# Nanobody variants against a Moritella HPt domain-containing protein

The target is an HPt domain-containing protein from Moritella.

Target sequence: MESTIINESVFSQLLVDVGEEMLPALVAVFNEETTERISDLQNLMVNIDNNKVAQSCHSIKSSAGTYGALIVQQHAEELEVMAKSNSTGEVQLKLPLLISSLQDAINALALRCD

Starting nanobody, numbered sequentially along the chain: EVQLVESGGGLVKPGGSLRLSCAASGFTFIFFQMAWFRQAPGKEREFVSAINVPGSTYYADSVKGRFTISRDNAKNSLYLQMNSLRAEDTAVYYCARSLGPLGGVDESDFEYWGQGTLVTVSS

Predicted starting complex, target first:
């Protein structure tokens, strides 16, 4: 599967919809919110709570989709399904993948402000 | 910590008006779509109105023409002006913050919720 960290078509449409002058503020808000979600996920890796994992993944999936972070969206969807099925072992294995993809999205969006 | 605090609920007669307020804190208010939802006793929470970052507004068909959503970004506040109230408008009204500056208006598109303010429309 070929994926980009930030899908250009999705992200460009977001800028059209909100106004391109909003770009620096949108990136800043995304980074602040996503950094907090990474922290929450790291805490969950210590003591898995499937309900909280599912809730976090649901929010991440929706936010990632809006910004075009389609790899994040895919990982969050898969992990949400695993958490809802109480597949704790798979949840534990996949959480680091989601966290890594979130960091990649932060880095990719930061480049858009340069 | 994200906080949303609703106020302005109360008892009002049919045909009357009421204005709800939602004070927001703990996040950058101007970058998020905001909405009002309501939940009548024994029913699921339903969408009432939303206002996104560019300022576009959306309304459920049942309230269109009677309710007006607005926001004051300087005061971090969301408002709902409710006119021509009917008995079926009786519900707990919730302020909600979206996952971003735009998005859909389904309950799952909103991450943070206030505790609600009760509106009772009765003779």
């Amino acid at each position: 599967m070929e994926s980009t960290i930030i899908n250009e078509s999705v992200f460009s449409q977001l800028l059209v919809d909100v106004g391109e002058e909003m770009l620096p503020a949108l990136v800043a808000v995304f980074n602040e919110e996503t950094t907090e979600r990474i922290s929450d996920l790291q805490n969950l890796m210590v003591n898995i709570d499937n309900n909280k994992v599912a809730q976090s993944c649901h929010s991440i999936k929706s936010s990632a989709g809006t910004y075009g972070a389609l790899i994040v969206q895919q990982h969050a969807e898969e992990l949400e399904v695993m958490a809802k099925s109480n597949s704790t072992g798979e949840v534990q294995l996949k959480l680091p993948l989601l966290i890594s993809s979130l960091q990649d999205a932060i880095n990719a969006l930061a480049l858009r402000c340069d | 910590e994200v906080q949303l605090v609703e106020s302005g609920g109360g008892l009002v007669k049919p045909g009357g008006s009421l204005r709800l307020s939602c004070a927001a804190s703990g996040f950058t208010f101007i970058f998020f779509q905001m909405a009002w939802f309501r939940q009548a006793p024994g029913k699921e929470r339903e969408f009432v109105s939303a206002i996104n970052v560019p300022g576009s507004t959306y309304y459920a068909d049942s309230v269109k023409g009677r309710f007006t959503i607005s926001r004051d970004n300087a005061k971090n506040s969301l408002y709902l002006q409710m006119n021509s109230l009917r008995a079926e408008d009786t519900a707990v009204y919730y302020c909600a913050r979206s996952l971003g500056p735009l998005g859909g208006v389904d309950e799952s598109d909103f991450e943070y919720w206030g505790q609600g303010t009760l509106v009772t429309v009765s003779s």

Every structure and effect described here is a computed prediction, and none has been confirmed by experiment.

Mutant 1. Once S108Y and E111V are in the binder's CDR3, predicted affinity is lower than for the starting design, which remains the reference. A small hydroxyl side chain becomes a bulky aromatic one, and an acid becomes a branched hydrophobe. Neither design can be placed reliably on the target, so there are no contacts to explain the loss.

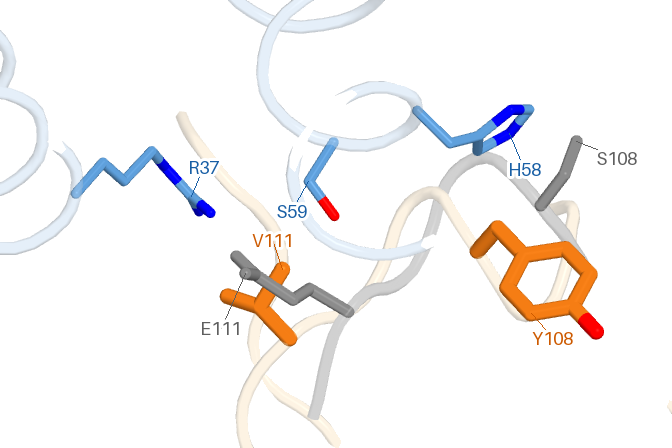
S108Y and E111V with target Arg37, His58 and Ser59; in the close-ups, old side chains are gray, new ones orange and target residues blue. Only one of the repeated predictions is pictured each time, with dashes for its possible hydrogen bonds; the text follows the consensus of the predictions, so the two can differ.

Mutant 2. The model estimates that D109T with E111D diminishes binding. The pair removes one CDR3 carboxylate and shortens the reach of another. The binding geometry is still uncertain, so we cannot say whether charge or reach matters more.

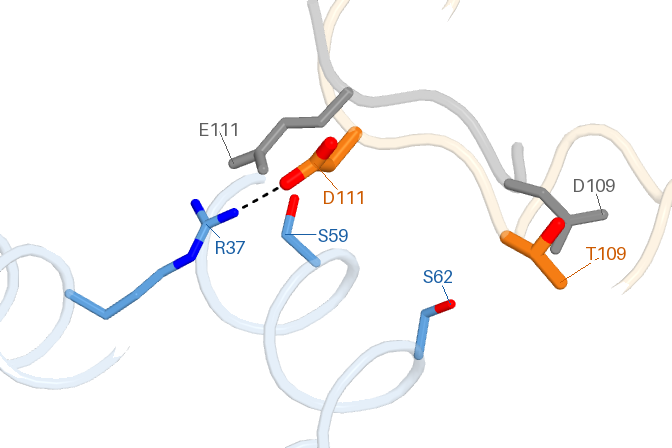
D109T and E111D, shown with target Arg37, Ser59 and Ser62.

Mutant 3. P101F and L102F together make predicted binding weaker. Adjacent phenylalanines give CDR3 more hydrophobic surface, while losing the proline frees its backbone. No dependable complex emerges, and the reference stays as it is.

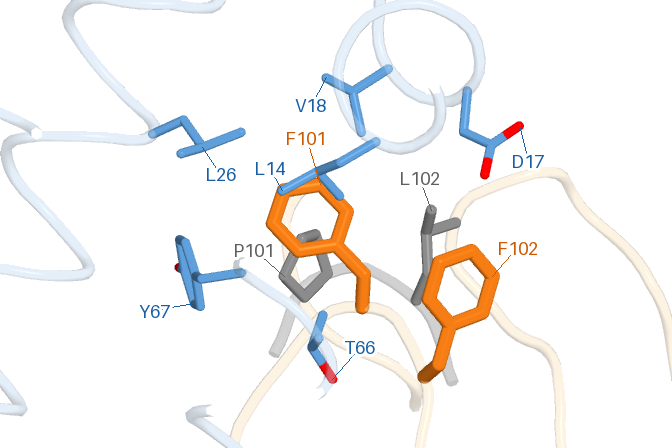
P101F and L102F, with target residues including Leu14, Val18, Thr66 and Tyr67.

Mutant 4. For P54H with E111Y, the computed effect is unfavorable for binding. Polar aromatic rings replace a CDR2 proline and a CDR3 acid. Every mutant that has altered binder Glu111 so far has lost ground, but always with a second edit and without a trustworthy structure to interpret.

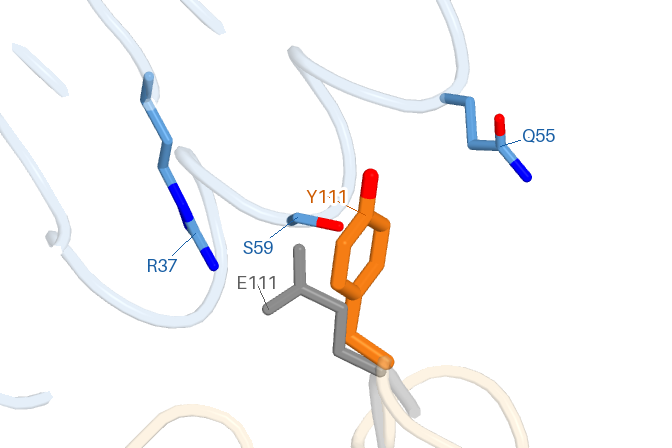
E111Y, shown with target Arg37, Gln55 and Ser59.

Mutant 5. With S108E alone in the sequence, expected affinity is about the same. An extra carboxylate at this CDR3 position is not enough to settle the nanobody on the target, and the starting design is still the reference.

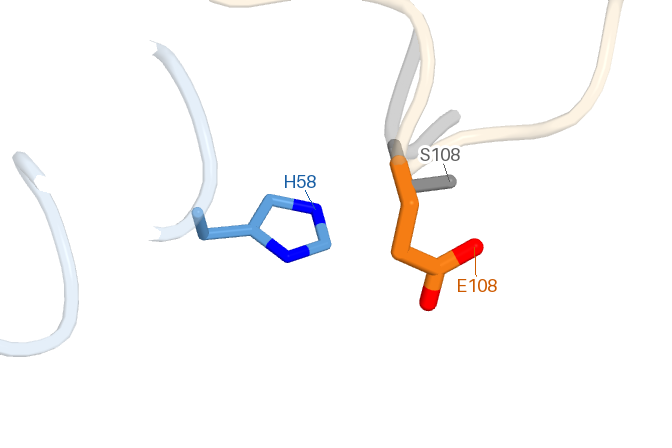
S108E, shown with target His58.

Mutant 6. By the model's estimate, L99E with S108E boosts binding, and this mutant becomes the reference. The nanobody now has a defined position. In CDR3, Glu99 forms a salt bridge with target Arg37 and lies against target Ser59, Ser62 and Ser63, though it also comes near the like charge of target Glu33. Binder Glu108 makes a backbone hydrogen bond with target His58. Since S108E did little alone, L99E appears to be needed for the gain, perhaps because leucine is a poor match for this polar helical surface.

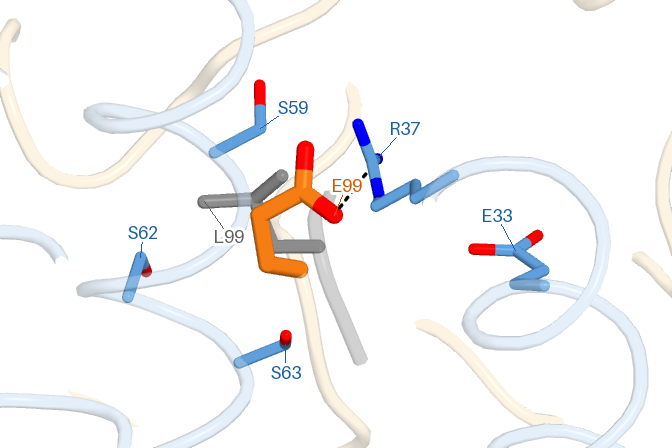
L99E, shown with target Glu33, Arg37, Ser59, Ser62 and Ser63.

Mutant 7. F31L and L102F make modelled binding much weaker. In the reference, CDR1 Phe31 rests on a hydrophobic patch formed by target Met22, Ala25, Leu26 and Val29, while CDR3 Leu102 meets target Asp17 and Val18. The mutant no longer docks convincingly. Leucine may cover that patch less well than a broad ring, but the two edits cannot be separated here.

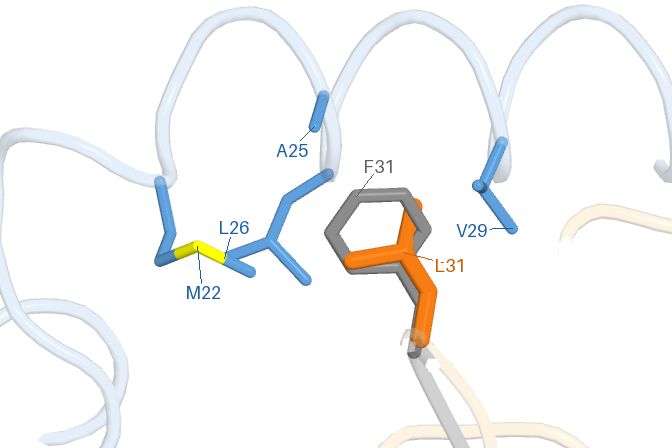
F31L, shown with target Met22, Ala25, Leu26 and Val29.

Mutant 8. For E99Y with E111H, the predicted effect on binding is strongly unfavorable. The binder gives up both Glu99, which pairs with target Arg37, and Glu111, which hydrogen-bonds to target Ser59, and its placement becomes uncertain. Rings are plausibly poor substitutes for carboxylates beside an arginine and a cluster of serines.

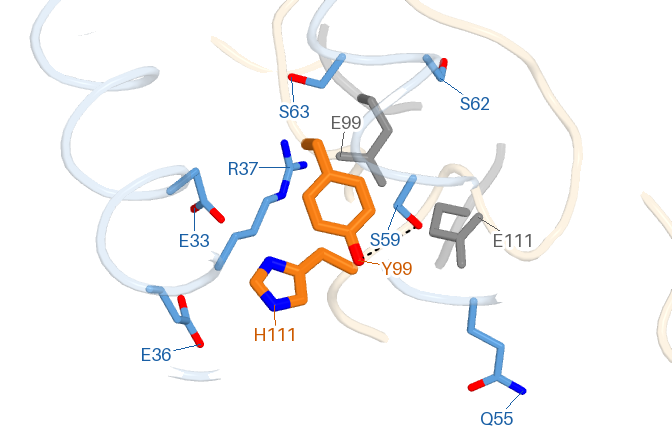
E99Y and E111H, with target residues including Glu33, Arg37 and Ser59.

Mutant 9. Once L102R is in place, computed affinity is lower. Binder Leu102 sits against target Asp17 and Val18, so one might expect arginine to find a salt bridge, yet the complex becomes poorly defined. This single edit suggests that the position prefers a nonpolar side chain despite the nearby acid.

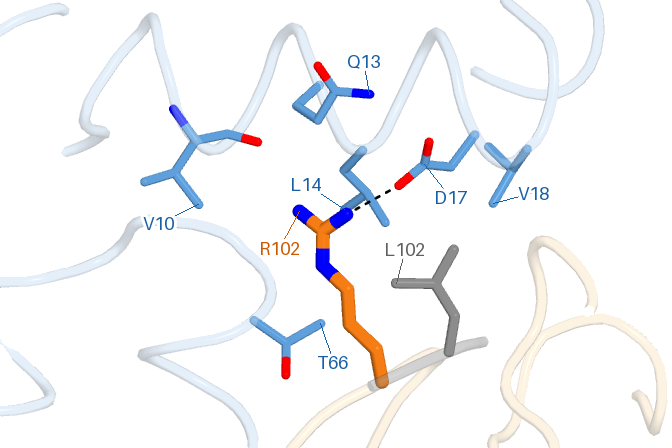
L102R, with target residues including Leu14, Asp17, Val18 and Thr66.

Mutant 10. The model estimates that P54R with E108T sharply diminishes binding. In the reference, CDR2 Pro54 touches target Val18 and CDR3 Glu108 has its backbone hydrogen bond with target His58. Neither replacement can be located with confidence, so the contacts do not tell us which is responsible.

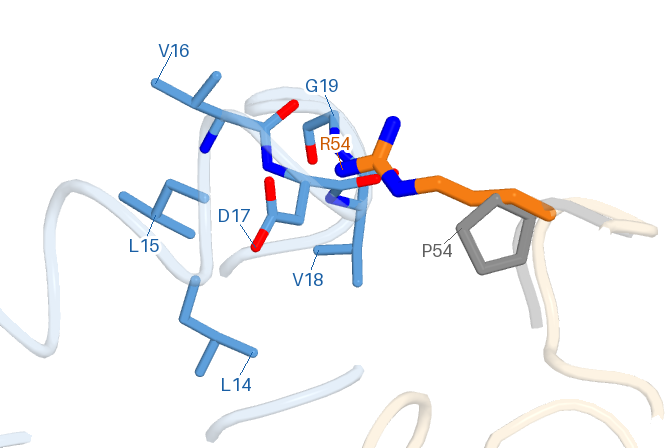
P54R, with the mutant laid onto the reference's pose, and target residues Leu14 through Gly19.

Mutant 11. E99P makes predicted binding stronger and is carried into the reference. Pro99 keeps contact with target Ser59 but gives up target Ser62, Ser63 and the Arg37 salt bridge, while escaping the repulsion from target Glu33. The loops also resettle: binder Thr28, Val53 and Leu102 gain target Val29, Val18 and Thr66, respectively. Binder Pro54 and Pro101 leave target Val18, and binder Leu102 leaves target Asp17. Given how leucine and glutamate fare here, a compact residue that stiffens CDR3 may be worth more than a salt bridge.

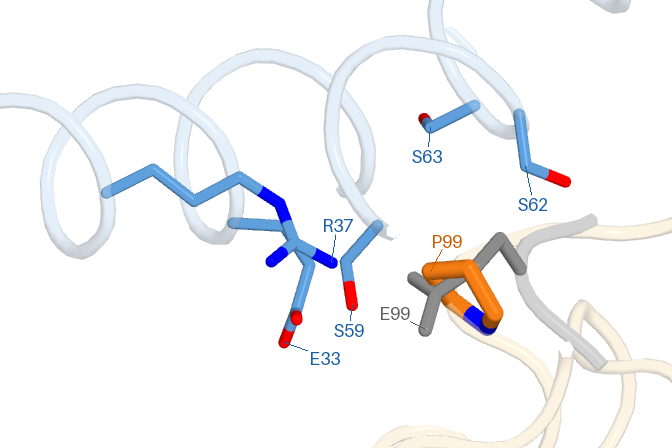
E99P, shown with target Glu33, Arg37, Ser59, Ser62 and Ser63.

Mutant 12. For T28N with L102F, the computed effect is favorable for binding, and both edits join the reference. The partners are unchanged: CDR1 residue 28 lies against target Val29, and CDR3 residue 102 against target Thr66. Binder Glu111 even moves near the like charge of target Glu33, so the contacts offer no clear explanation. A flat ring may cover the threonine better, although L102F also appears in mutants 3 and 7, so any benefit may depend on its surroundings.

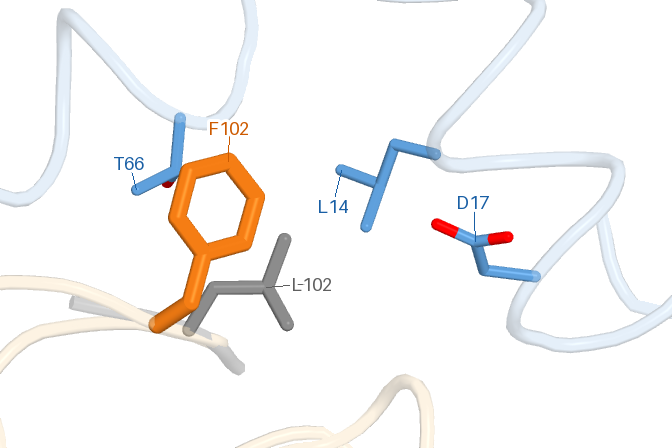
L102F, shown with target Leu14, Asp17 and Thr66.

Mutant 13. Once R97Y and F102Y are in the sequence, predicted affinity is far lower. Binder Tyr102 keeps target Thr66, reaches target Leu14 and hydrogen-bonds to target Asp17. Elsewhere, binder Val53 gains target Met22 and binder Pro101 loses target Leu14. At the base of CDR3, the salt bridge from Arg97 to target Glu33 disappears, and Tyr97 finds no lasting partner. That lost ion pair is the likelier cause, though neither edit is tested alone.

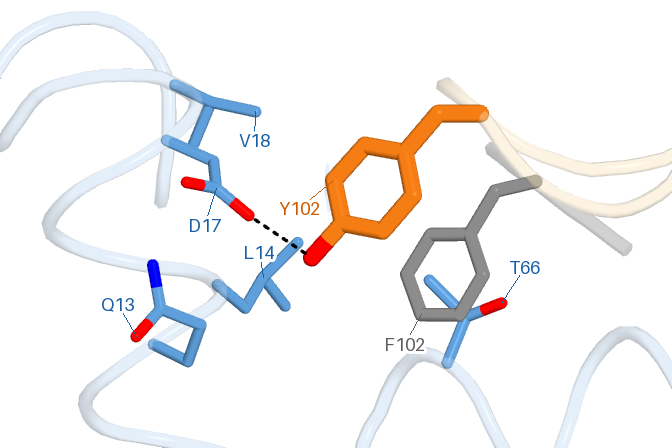
F102Y, with target residues including Leu14, Asp17 and Thr66.

Mutant 14. By the model's estimate, P54K with G100A boosts binding, and this mutant is the new reference. In CDR2, Pro54 only leans on target Asp17, whereas Lys54 keeps that contact and adds a salt bridge. In CDR3, Gly100 has no consistent partner, whereas Ala100 meets target Ser62 and may also restrain the loop. Both changes make chemical sense, and either could carry the gain.

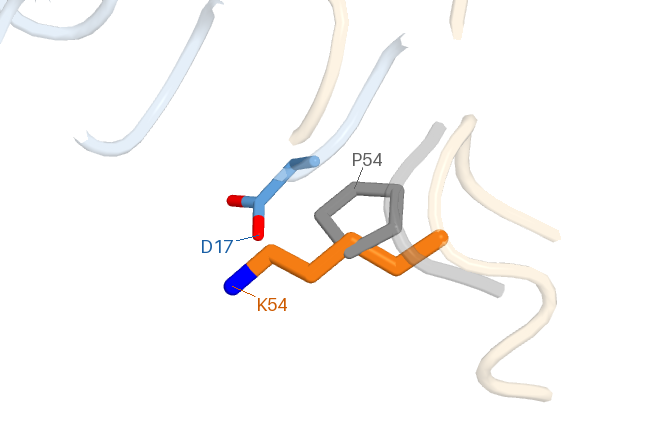
P54K, shown with target Asp17.

Mutant 15. F32I and F102L make modelled binding much weaker. CDR1 Phe32 spans target Val29 and Glu33, but the shorter, branched Ile32 holds on to neither. Binder residue 102 shifts from target Thr66 to Asp17, and its neighbors Ala100 and Pro101 lose target Ser62 and Leu14, respectively. Binder Glu108 regains its backbone hydrogen bond with target His58, which apparently cannot offset looser packing in two loops.

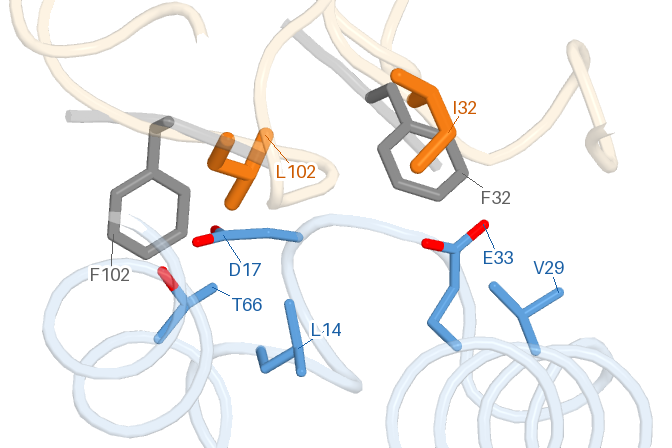
F32I and F102L, with target Leu14, Asp17, Val29, Glu33 and Thr66.

Mutant 16. For K54R with F102W, the predicted effect on binding is roughly neutral, and the reference is retained. Binder Arg54 makes the same salt bridge to target Asp17 as lysine does. Binder Trp102 keeps target Thr66 and extends to target Leu14 and Asp17. Unless opposing effects cancel, either base serves at position 54 and a larger ring at 102 adds little.

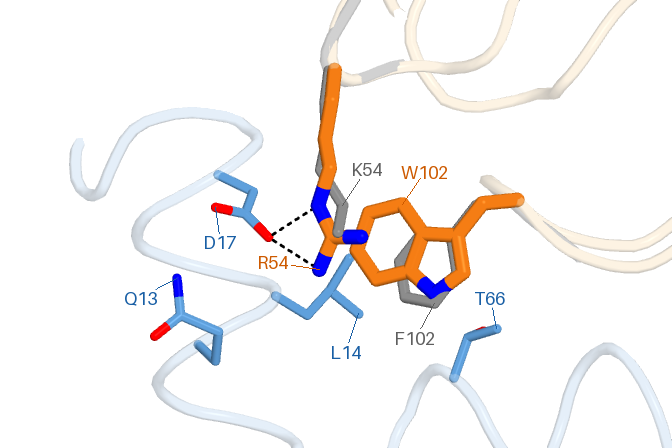
K54R and F102W, shown with target Gln13, Leu14, Asp17 and Thr66.

Mutant 17. With E108S and E111V in the sequence, expected affinity is far lower. Binder Glu111 forms a salt bridge with target Arg37 and a hydrogen bond with target Ser59, whereas valine can do neither and only grazes the serine. Binder Ser108 likewise retains little of the glutamate's contact with target His58, and binder Ala100 slips from target Ser62 to Ser63. The mutant does relieve repulsion between binder Glu111 and target Glu33, and between binder Arg97 and target Arg37, but the lost interactions seem to matter much more.

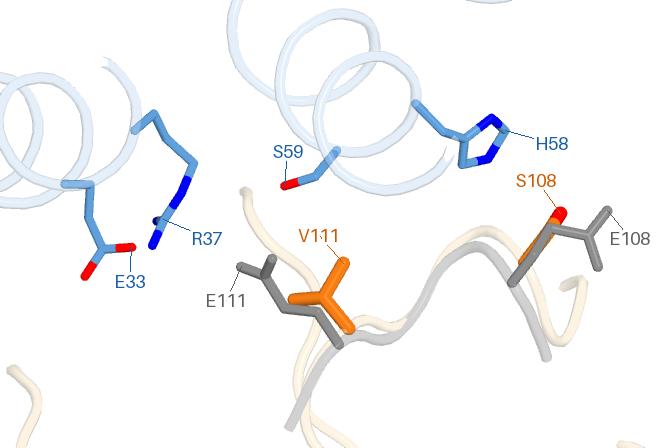
E108S and E111V, shown with target Glu33, Arg37, His58 and Ser59.

Mutant 18. The model estimates that N28L with F102E diminishes binding. Binder Leu28 meets target Val29 just as asparagine does, and binder Val53 picks up target Val18. Binder Glu102, however, only brushes target Ser62 and Thr66, where phenylalanine sits against the threonine. The contacts point toward position 102, in keeping with the result for arginine there, but N28L may contribute.

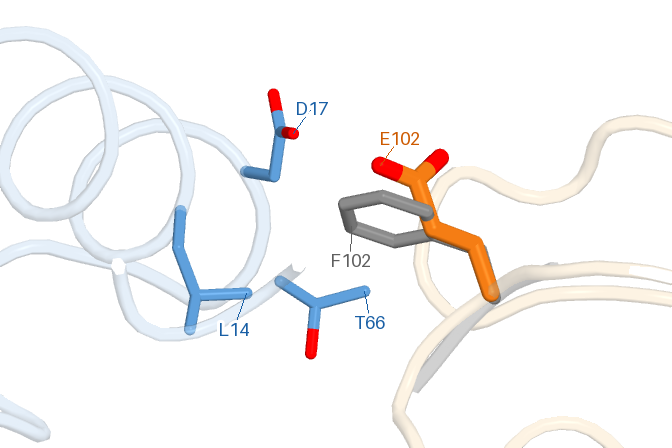
F102E, shown with target Leu14, Asp17 and Thr66.

Mutant 19. F31L and F102L make predicted binding weaker. Binder Leu31 still covers target Met22, Ala25, Leu26 and Val29, but lacks the ring's reach to target Val18. Binder Leu102 stays on target Thr66, while binder Ala100 loses target Ser62. New contacts from binder Val53 to target Val18, and a backbone hydrogen bond between binder Glu108 and target His58, do not compensate. The leucines probably fill these sites less completely than the rings.

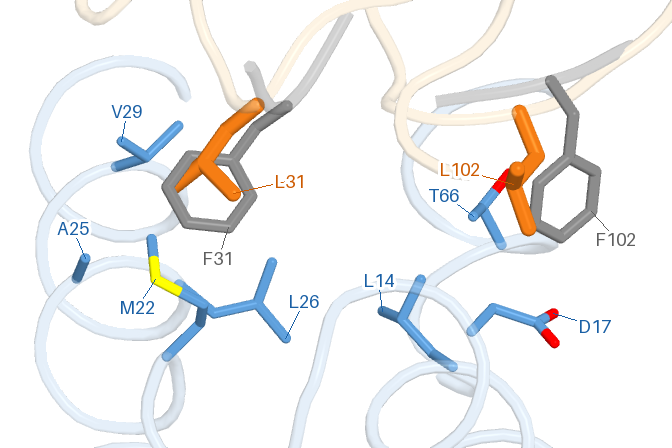
F31L and F102L, with target residues including Met22, Leu26, Val29 and Thr66.

The best design in the series is mutant 14, predicted to bind far better than the start and with a confidently modelled interface. It differs from the start by T28N, P54K, L99P, G100A, L102F and S108E.

Final sequence: EVQLVESGGGLVKPGGSLRLSCAASGFNFIFFQMAWFRQAPGKEREFVSAINVKGSTYYADSVKGRFTISRDNAKNSLYLQMNSLRAEDTAVYYCARSPAPFGGVDEEDFEYWGQGTLVTVSS

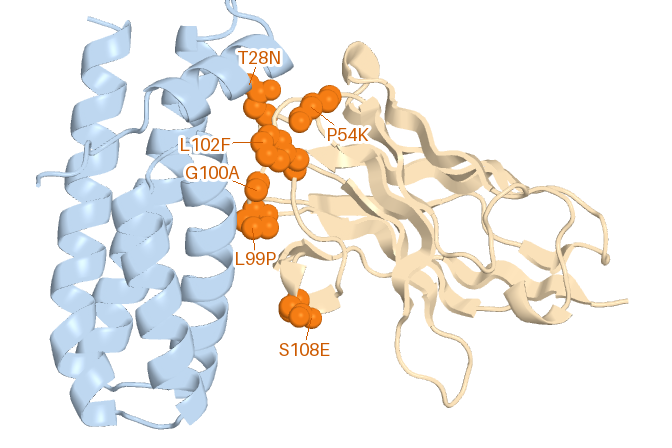
The whole final complex, with the target pale blue, the binder pale orange and side chains that differ from the start as orange spheres.

Against this largely helical site, the predictions favor aromatic packing combined with well-placed charges. In CDR1 they favor Phe31 over the target's hydrophobic patch of Val18, Met22, Ala25, Leu26 and Val29, and Phe32 across target Val29 and Glu33. Binder position 28 looks less specific, since threonine, asparagine and leucine all reach target Val29. The favored charges are lysine or arginine at binder position 54 for target Asp17, binder Arg97 for target Glu33, and binder Glu111 for target Arg37 and Ser59. Target His58 is met by binder Glu108 and a hydrogen bond from binder Asp109.

Within CDR3, the predictions favor a compact, restrained run of Pro99, Ala100 and Pro101 against target Ser59, Ser62, Leu14 and Thr66, followed by phenylalanine, or perhaps tryptophan, at binder position 102 over target Thr66. They argue against a charge at 102, aliphatic replacements for the CDR1 rings, and removing the charges at 97 or 111. Most of these preferences rest on paired edits, and the most direct evidence is for proline over glutamate at 99 and against arginine at 102.